# Designing a minibinder for a Leadbetterella byssophila Crp/Fnr regulator

The target is a Crp/Fnr family transcriptional regulator from Leadbetterella byssophila.

Target sequence: MKNFALDTYAQCFIISATNLHKTMYAPIIQHVPKGMILSKPGQIYLVKKGVVREFITLNSGDEVTTQMIPEKEYFFCSSKSSRQKYQVLEASILQRMENPGPRELTSILEETLSRIELRAELLKLKRPGERLETFEKQYPNLCNRVPHYHVASLLNITPQTLSRIRRIRALRKRPPS

Starting minibinder: MNFRELMILLIKLLGPAELKKAKKILKKAIKIYEEAKKNSKDPSDKEFYEAAIEALKDIYKEAKKLS

Co-folded model of the target and the binder:
Amino acid sequence: MKNFALDTYAQCFIISATNLHKTMYAPIIQHVPKGMILSKPGQIYLVKKGVVREFITLNSGDEVTTQMIPEKEYFFCSSKSSRQKYQVLEASILQRMENPGPRELTSILEETLSRIELRAELLKLKRPGERLETFEKQYPNLCNRVPHYHVASLLNITPQTLSRIRRIRALRKRPPS
Amino acid sequence: MNFRELMILLIKLLGPAELKKAKKILKKAIKIYEEAKKNSKDPSDKEFYEAAIEALKDIYKEAKKLS
């Protein structure tokens, strides 16, 4: 059985102290306008309101959306050297975490792994309609809130394909009378 | 600190049950992404899958060391 090591707690304190030092003068509650790419790496955020996407830019220049981060979830805005970037998809309220404890750090990990698992499940599905259905089951209100081309990117389908399957789904939801 | 380094550090916080679950998620994701890369005809998709696989394998390797 592997136990939580005291050395690991010391490393978490070092992360917290480093983050506090780097963020001592930034506001705890930040109102961030739609479309802004977060520029202060090394910050831990809680999404109080809004939606953030994680994306990477390929060598081709194409952007690929890898996670959607909704209200009540944490994320780590990684360093400038990281491939992962974070962009606010609607006007958002972010809470900067000055002194995250082990519980908050564990939540960051668990939520990030859950988002990774979701993307893997989406990619395993062969039909775009099933991908959208699975996404909407996990995030029932999100597809209508964010630019559809970012949803299409997360689902690894074209925006045209997404528009088509949304149209088909809307027709099927009309009651037969 | 980059995303990979943070994930590795955070995995050290997990208890045995959570670590086992994290390893399962990582192994599943790697397998799915490898399969997607193999079946993809789009060079941009292949590049993305390779980058994701590399990052996930690094994290998984560290999770295995803790087991």
């Amino acid at each position: 059985m592997k136990n939580f090591a005291l050395d690991t707690y010391a490393q978490c304190f070092i992360i917290s102290a480093t983050n506090l030092h780097k963020t001592m003068y930034a506001p705890i509650i930040q109102h961030v306008p739609k479309g802004m790419i977060l520029s202060k790496p090394g910050q831990i955020y809680l999404v109080k309101k809004g939606v953030v996407r994680e994306f990477i830019t390929l060598n081709s220049g194409d952007e690929v959306t890898t996670q959607m981060i909704p209200e009540k979830e944490y994320f780590f805005c990684s360093s400038k050297s990281s491939r992962q970037k974070y962009q606010v998809l609607e006007a958002s309220i972010l809470q900067r975490m000055e002194n995250p404890g082990p519980r908050e750090l564990t939540s960051i990990l668990e939520e990030t792994l859950s988002r990774i698992e979701l993307r893997a499940e989406l990619l395993k599905l062969k039909r775009p309609g099933e991908r959208l259905e699975t996404f909407e089951k996990q995030y029932p209100n999100l597809c209508n809130r964010v630019p559809h081309y970012h949803v299409a990117s997360l689902l690894n389908i074209t925006p045209q394909t997404l528009s088509r399957i949304r149209r088909i789904r809307a027709l099927r939801k009309r009651p037969p009378s | 600190m980059n995303f990979r380094e943070l994930m590795i550090l955070l995995i050290k916080l997990l208890g045995p049950a959570e670590l086992k679950k994290a390893k399962k998620i990582l192994k599943k994701a790697i397998k799915i992404y490898e399969e997607a890369k193999k079946n993809s005809k789009d060079p941009s998709d292949k590049e993305f899958y390779e980058a994701a696989i590399e990052a996930l394998k690094d994290i998984y390797k560290e999770a295995k060391k803790l087991s």

All structures and binding outcomes here are computational predictions, not measurements.

## 1. L9I, Y49P and L66F

With L9I, Y49P and L66F, the variant is expected to be a weaker binder than the starting design, our template (the best design so far). Binder I9 still touches target Q11 but gives up I15, and P49 loses the tyrosine's hydrogen bond to target N156. Position 66 has no steady contact either way. Proline may also distort helix 3, though the three effects can't be separated.

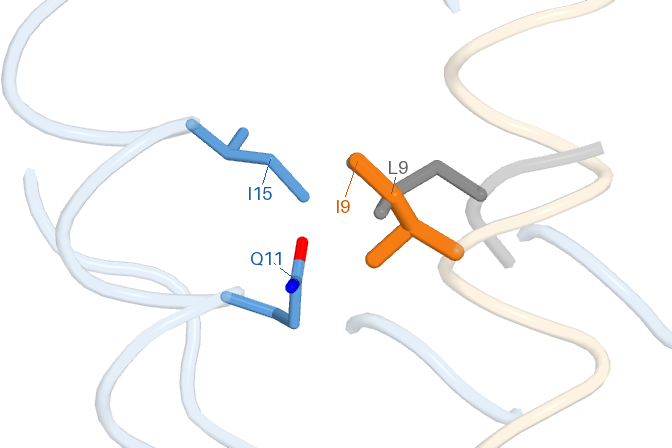
L9I near target Q11 and I15, with the old side chain in gray, the new one in orange and target residues in blue. Each close-up shows one of several predicted models, with close polar atoms joined by dashes; the description keeps to bonds found in a majority of the models.

## 2. P16V

P16V is expected to make a weaker binder. Neither residue keeps a steady hold on the target, so contacts don't explain this. Proline often suits the start of a helix, and may do so here in the binder's helix 2.

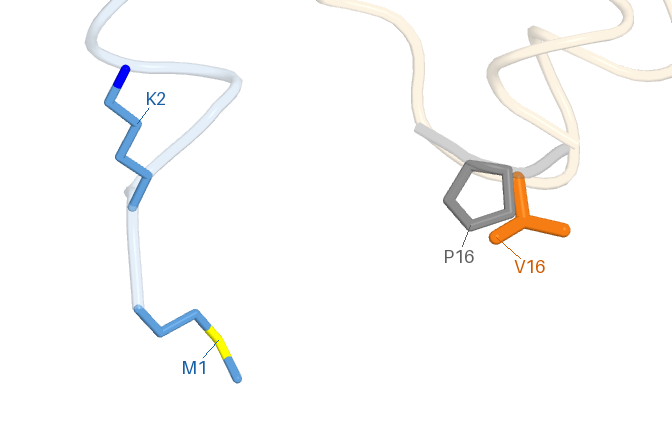
P16V with target M1 and K2.

## 3. A29G

Expect a much weaker binder from A29G. In helix 2, the alanine only grazes target I116 and A120, yet the variant has no reliably predicted binding mode. Glycine may destabilize the helix or leave a gap at the interface.

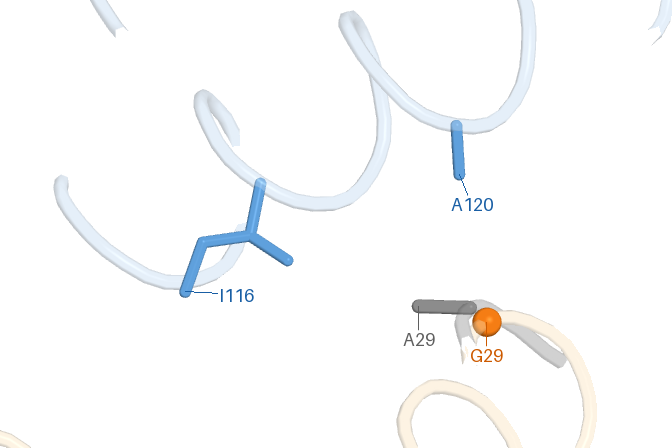
A29G, laid onto the earlier design's pose, with target I116 and A120.

## 4. F3L

The F3L variant is expected to be a much stronger binder and becomes the template. In helix 1, the phenylalanine rests against target Q84 and T112, whereas leucine keeps T112 and trades polar Q84 for aromatic F76. Binder M7 also gains target I116, and I25 gains L113, although a couple of other contacts go. The smaller side chain probably lets the binder settle better onto this hydrophobic surface.

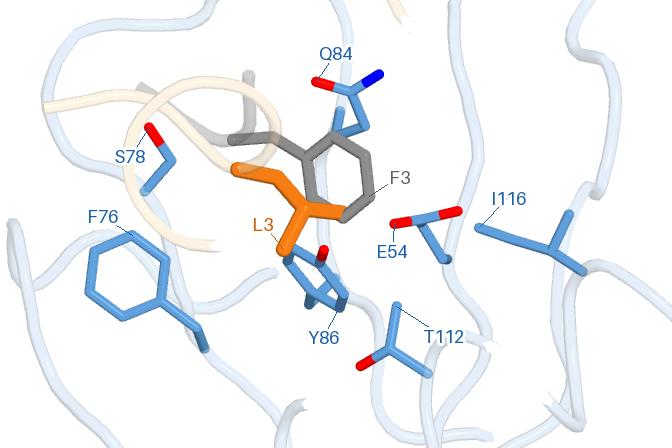
F3L among target E54, F76, S78, Q84, Y86, T112 and I116.

## 5. E47N

E47N gives what is expected to be a much weaker binder. The glutamate, in helix 3, hydrogen-bonds to N59 in a target loop, while asparagine makes no lasting contact. Being shorter and uncharged, it probably cannot supply the same acceptor at the right distance.

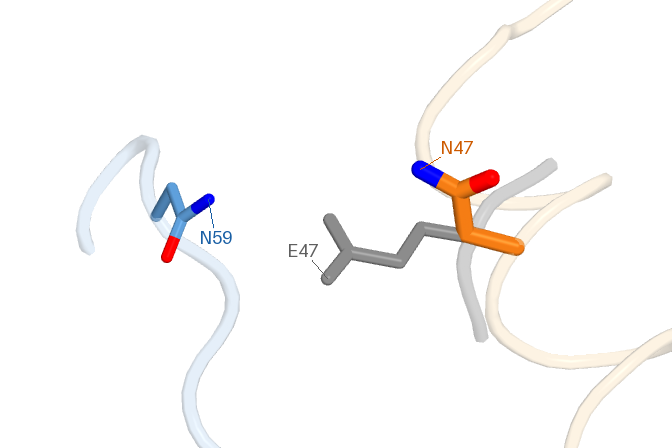
E47N beside target N59.

## 6. S44F

With S44F, a much weaker binder is expected. The template's serine lightly touches target L58, N59 and S60, and phenylalanine packs against L58. Added packing is no guarantee of improvement: a bulky ring that cannot donate a conventional hydrogen bond may be a poor match for this largely polar turn.

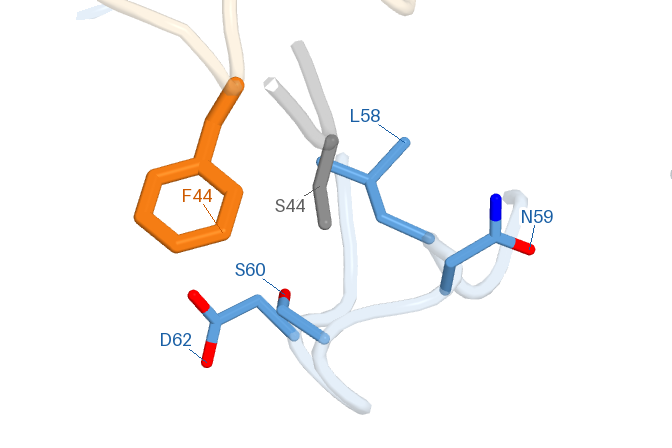
S44F with target L58, N59, S60 and D62.

## 7. M7V and K12T

Together, M7V and K12T are expected to yield a much weaker binder. In the template, M7 spreads across target L109, T112, L113 and I116, and K12 lies against target F4 and T8. The variant cannot be placed with confidence. Both replacements are shorter and beta-branched, which could cost reach and helix stability, but neither can be singled out.

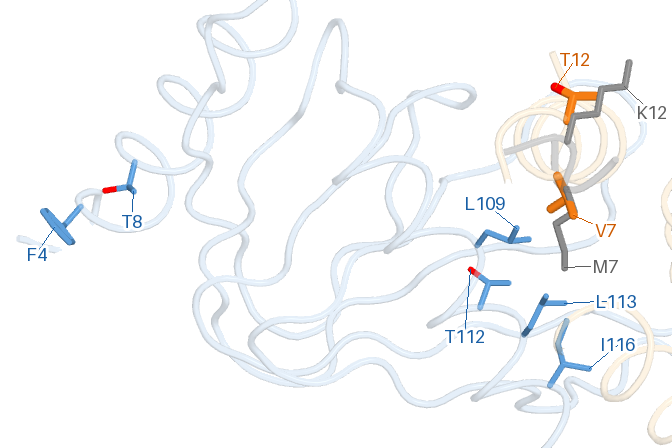
M7V and K12T with target F4, T8, L109, T112, L113 and I116.

## 8. I32L

The I32L variant is expected to be a much weaker binder. Both isomers sit against target A120 and K124, and the only contact lost is between binder I25 and target L113. That hardly accounts for the size of the drop, so side-chain shape may matter at this spot on helix 2.

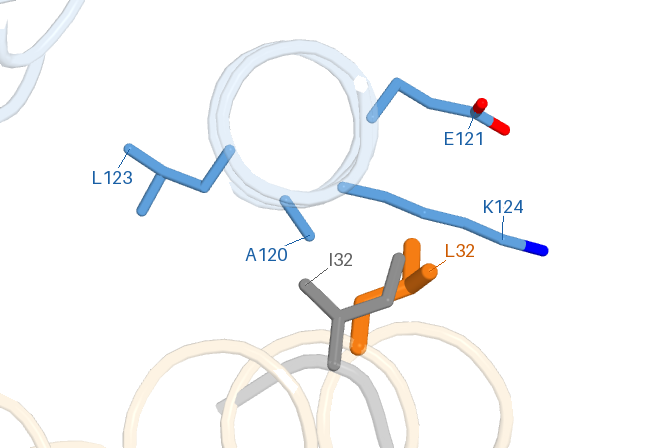
I32L near target A120, E121, L123 and K124.

## 9. D45N and A52Q

Combining D45N and A52Q is expected to give a stronger binder, and both carry into the template. In helix 3, position 45 goes from brushing target L58 to brushing N156, and Q52 just reaches target I56 and T66, where alanine had no steady contact. Binder M1 also gains a backbone hydrogen bond to target S79, while other helix 1 contacts shuffle. These small shifts don't show which mutation helps.

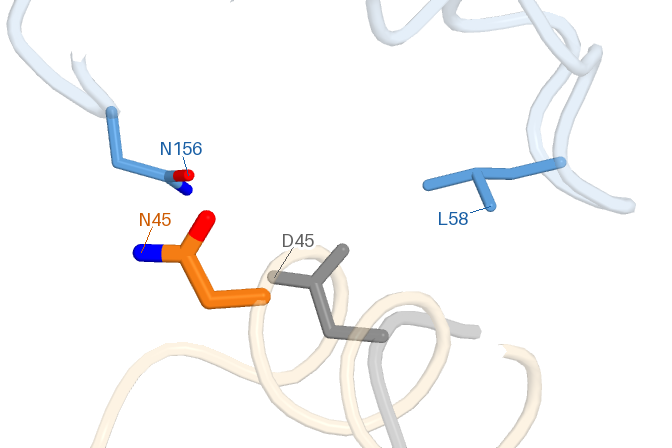
D45N with target L58 and N156.

## 10. K21A

For K21A, the expectation is a much weaker binder. Alanine removes a salt bridge from helix 2 to target E110, and binder L13 loses target A10 and I14. The lysine's positive charge may help offset the closeness of binder E18 to E110, both acidic, although that pair also separates in this variant.

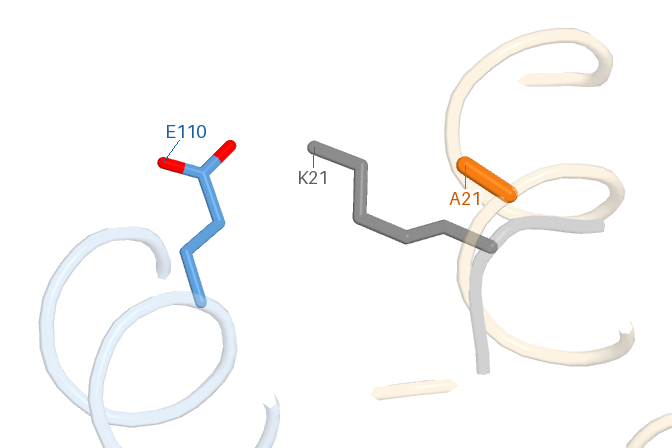
K21A opposite target E110.

## 11. L10S

L10S is expected to produce a weaker binder. Serine still touches the leucine's partners, target L105 and L109, and adds a hydrogen bond to the L105 backbone. However, binder L3 loses target T112 and M7 loses I116. The new bond probably cannot repay the loss of hydrophobic bulk in helix 1.

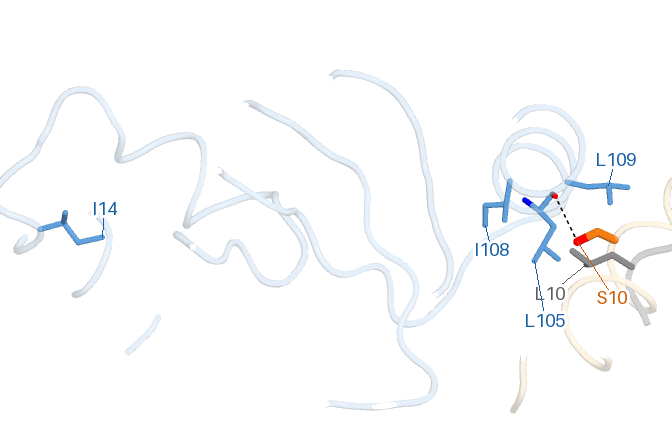
L10S with target I14, L105, I108 and L109.

## 12. L14F

A much weaker binder is expected from L14F. In the loop after helix 1, the leucine contacts target L6 and L109. Phenylalanine instead meets target P102 and L105, and the binder docks differently, suggesting that the ring doesn't fit the original arrangement.

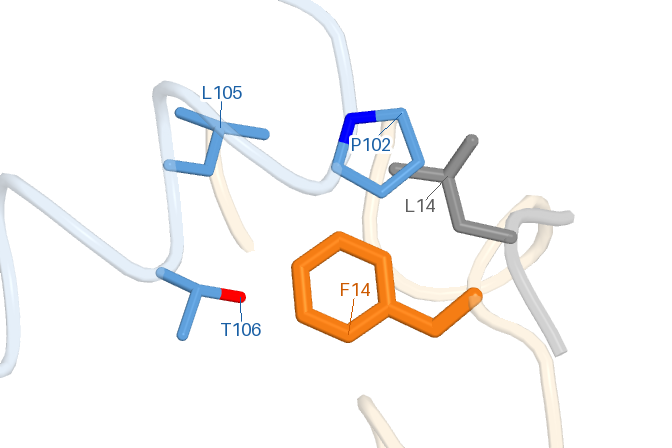
L14F, with the old binder laid onto the new pose, near target P102, L105 and T106.

## 13. E18Q

With E18Q, the variant is expected to be about as strong a binder as the template, which stays. Glutamine turns a like-charge encounter with target E110 into a hydrogen bond, but binder K21 loses its salt bridge to that residue. The effects may cancel. Since the bridge can go here without a predicted penalty, its loss may not fully explain K21A.

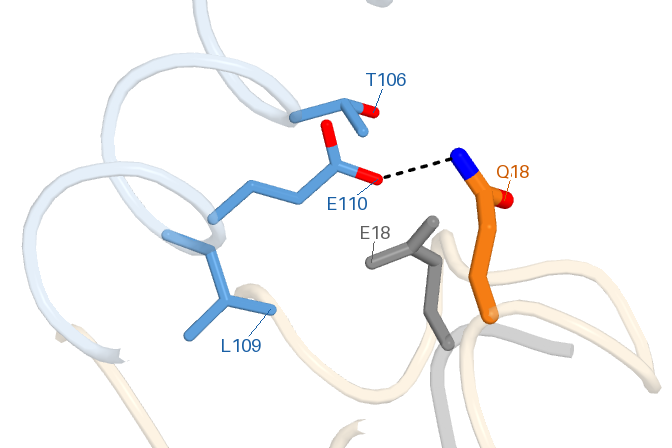
E18Q beside target T106, L109 and E110.

## 14. L10W and L14W

The pair L10W and L14W is expected to make a much weaker binder. Both positions lose target L109: W10 lies against target P100 and L105, and W14 against P102 and L105. As with L14F, the binding mode changes, so bulk at position 14 could be enough, and W10's own effect is unknown.

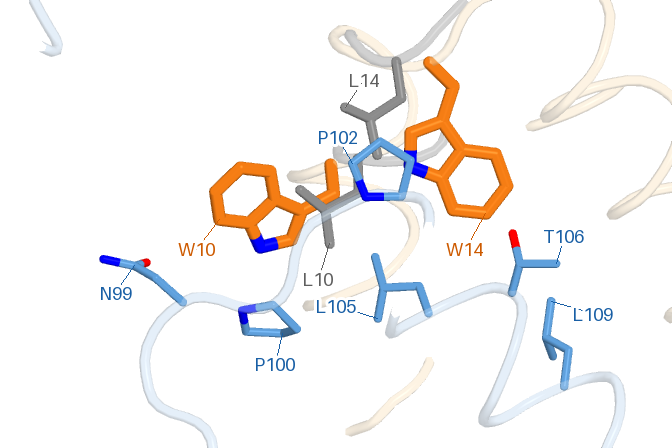
L10W and L14W, with the old binder laid onto the new pose, near target N99, P100, P102, L105, T106 and L109.

## 15. I25V

I25V is expected to be neither a stronger nor a weaker binder, so the template keeps isoleucine. Valine retains target E117 but no longer reaches L113. That contact seems dispensable, perhaps because binder M7 and L26 also cover L113.

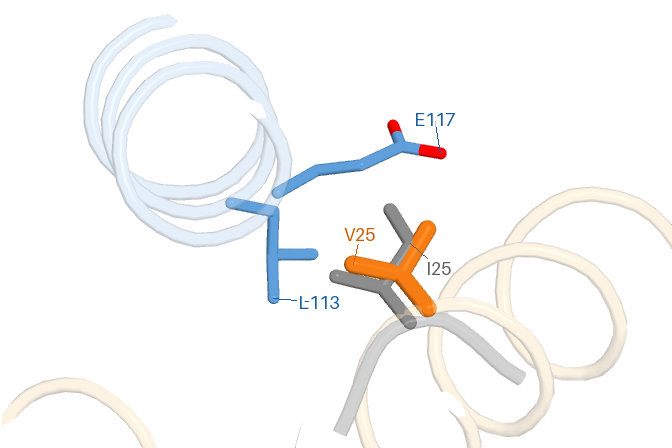
I25V with target L113 and E117.

## 16. L6F, S44N and F48E

The variant with L6F, S44N and F48E is expected to be a stronger binder and takes over as the template. Binder F6 keeps the leucine's contact with target F76 and adds I44 and I108. N44 retains serine's hydrogen bond to target D62, adds one to S60 and leans on L58, a plausibly better match for this turn than phenylalanine. E48 keeps target I56 and V64, gives up L58 and T66, and turns packing against R119 into a salt bridge. Each could contribute, but none is tested alone.

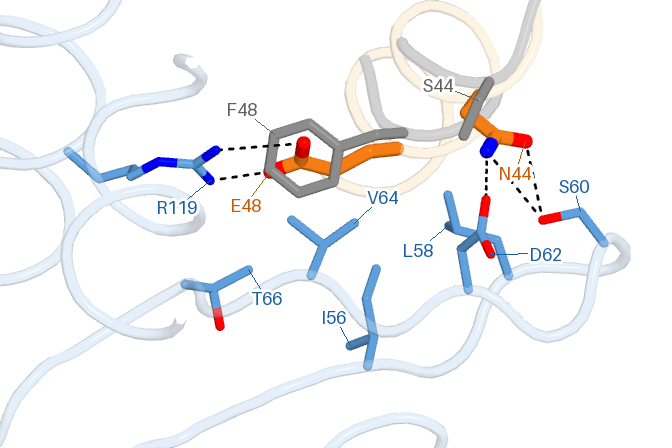
F48E and S44N with target I56, L58, S60, D62, V64, T66 and R119.

## What this target wants from a binder

The best design overall carries F3L, L6F, S44N, D45N, F48E and A52Q. It has a confidently modelled interface and is expected to be a much stronger binder than the starting design.

Final sequence: MNLREFMILLIKLLGPAELKKAKKILKKAIKIYEEAKKNSKDPNNKEEYEAQIEALKDIYKEAKKLS

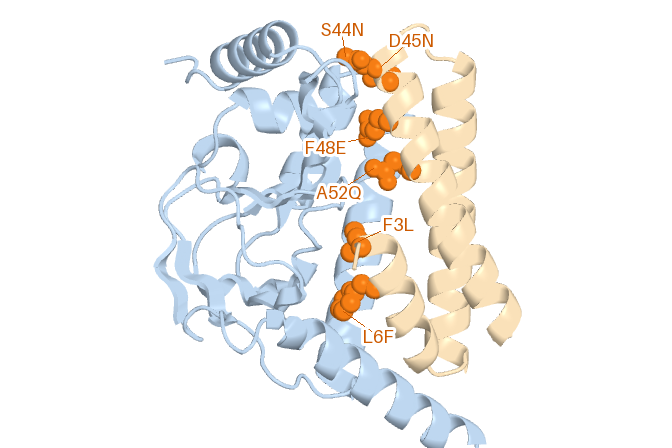
The final complex, with the target in pale blue, the binder in pale orange and side chains that differ from the start as orange spheres.

On helix 1 and the following loop, the predictions favor well-sized hydrophobic residues facing target F76 and the stretch from L105 to I116. That means leucine at binder positions 3, 10 and 14, with M7 and F6 supported only by combined mutations.

On helix 2, they favor keeping P16, A29, I32 near target A120 and K124, and K21. Positions 18 and 25 tolerate glutamine and valine, respectively. Binder K28, never varied, pairs with target E117 and E121.

On helix 3, they favor polar partners for the target's N59 to D62 turn: glutamate at binder position 47, and serine or asparagine at 44. Binder Y49 hydrogen-bonds to target N156 and E48 pairs with R119, though neither is assessed alone, nor are N45 and Q52.

The predictions argue against aromatic rings at binder positions 3, 14 and 44, serine at 10, glycine at 29, and shortening K21 to alanine or E47 to asparagine. Even a swap as mild as I32L can be costly in these models.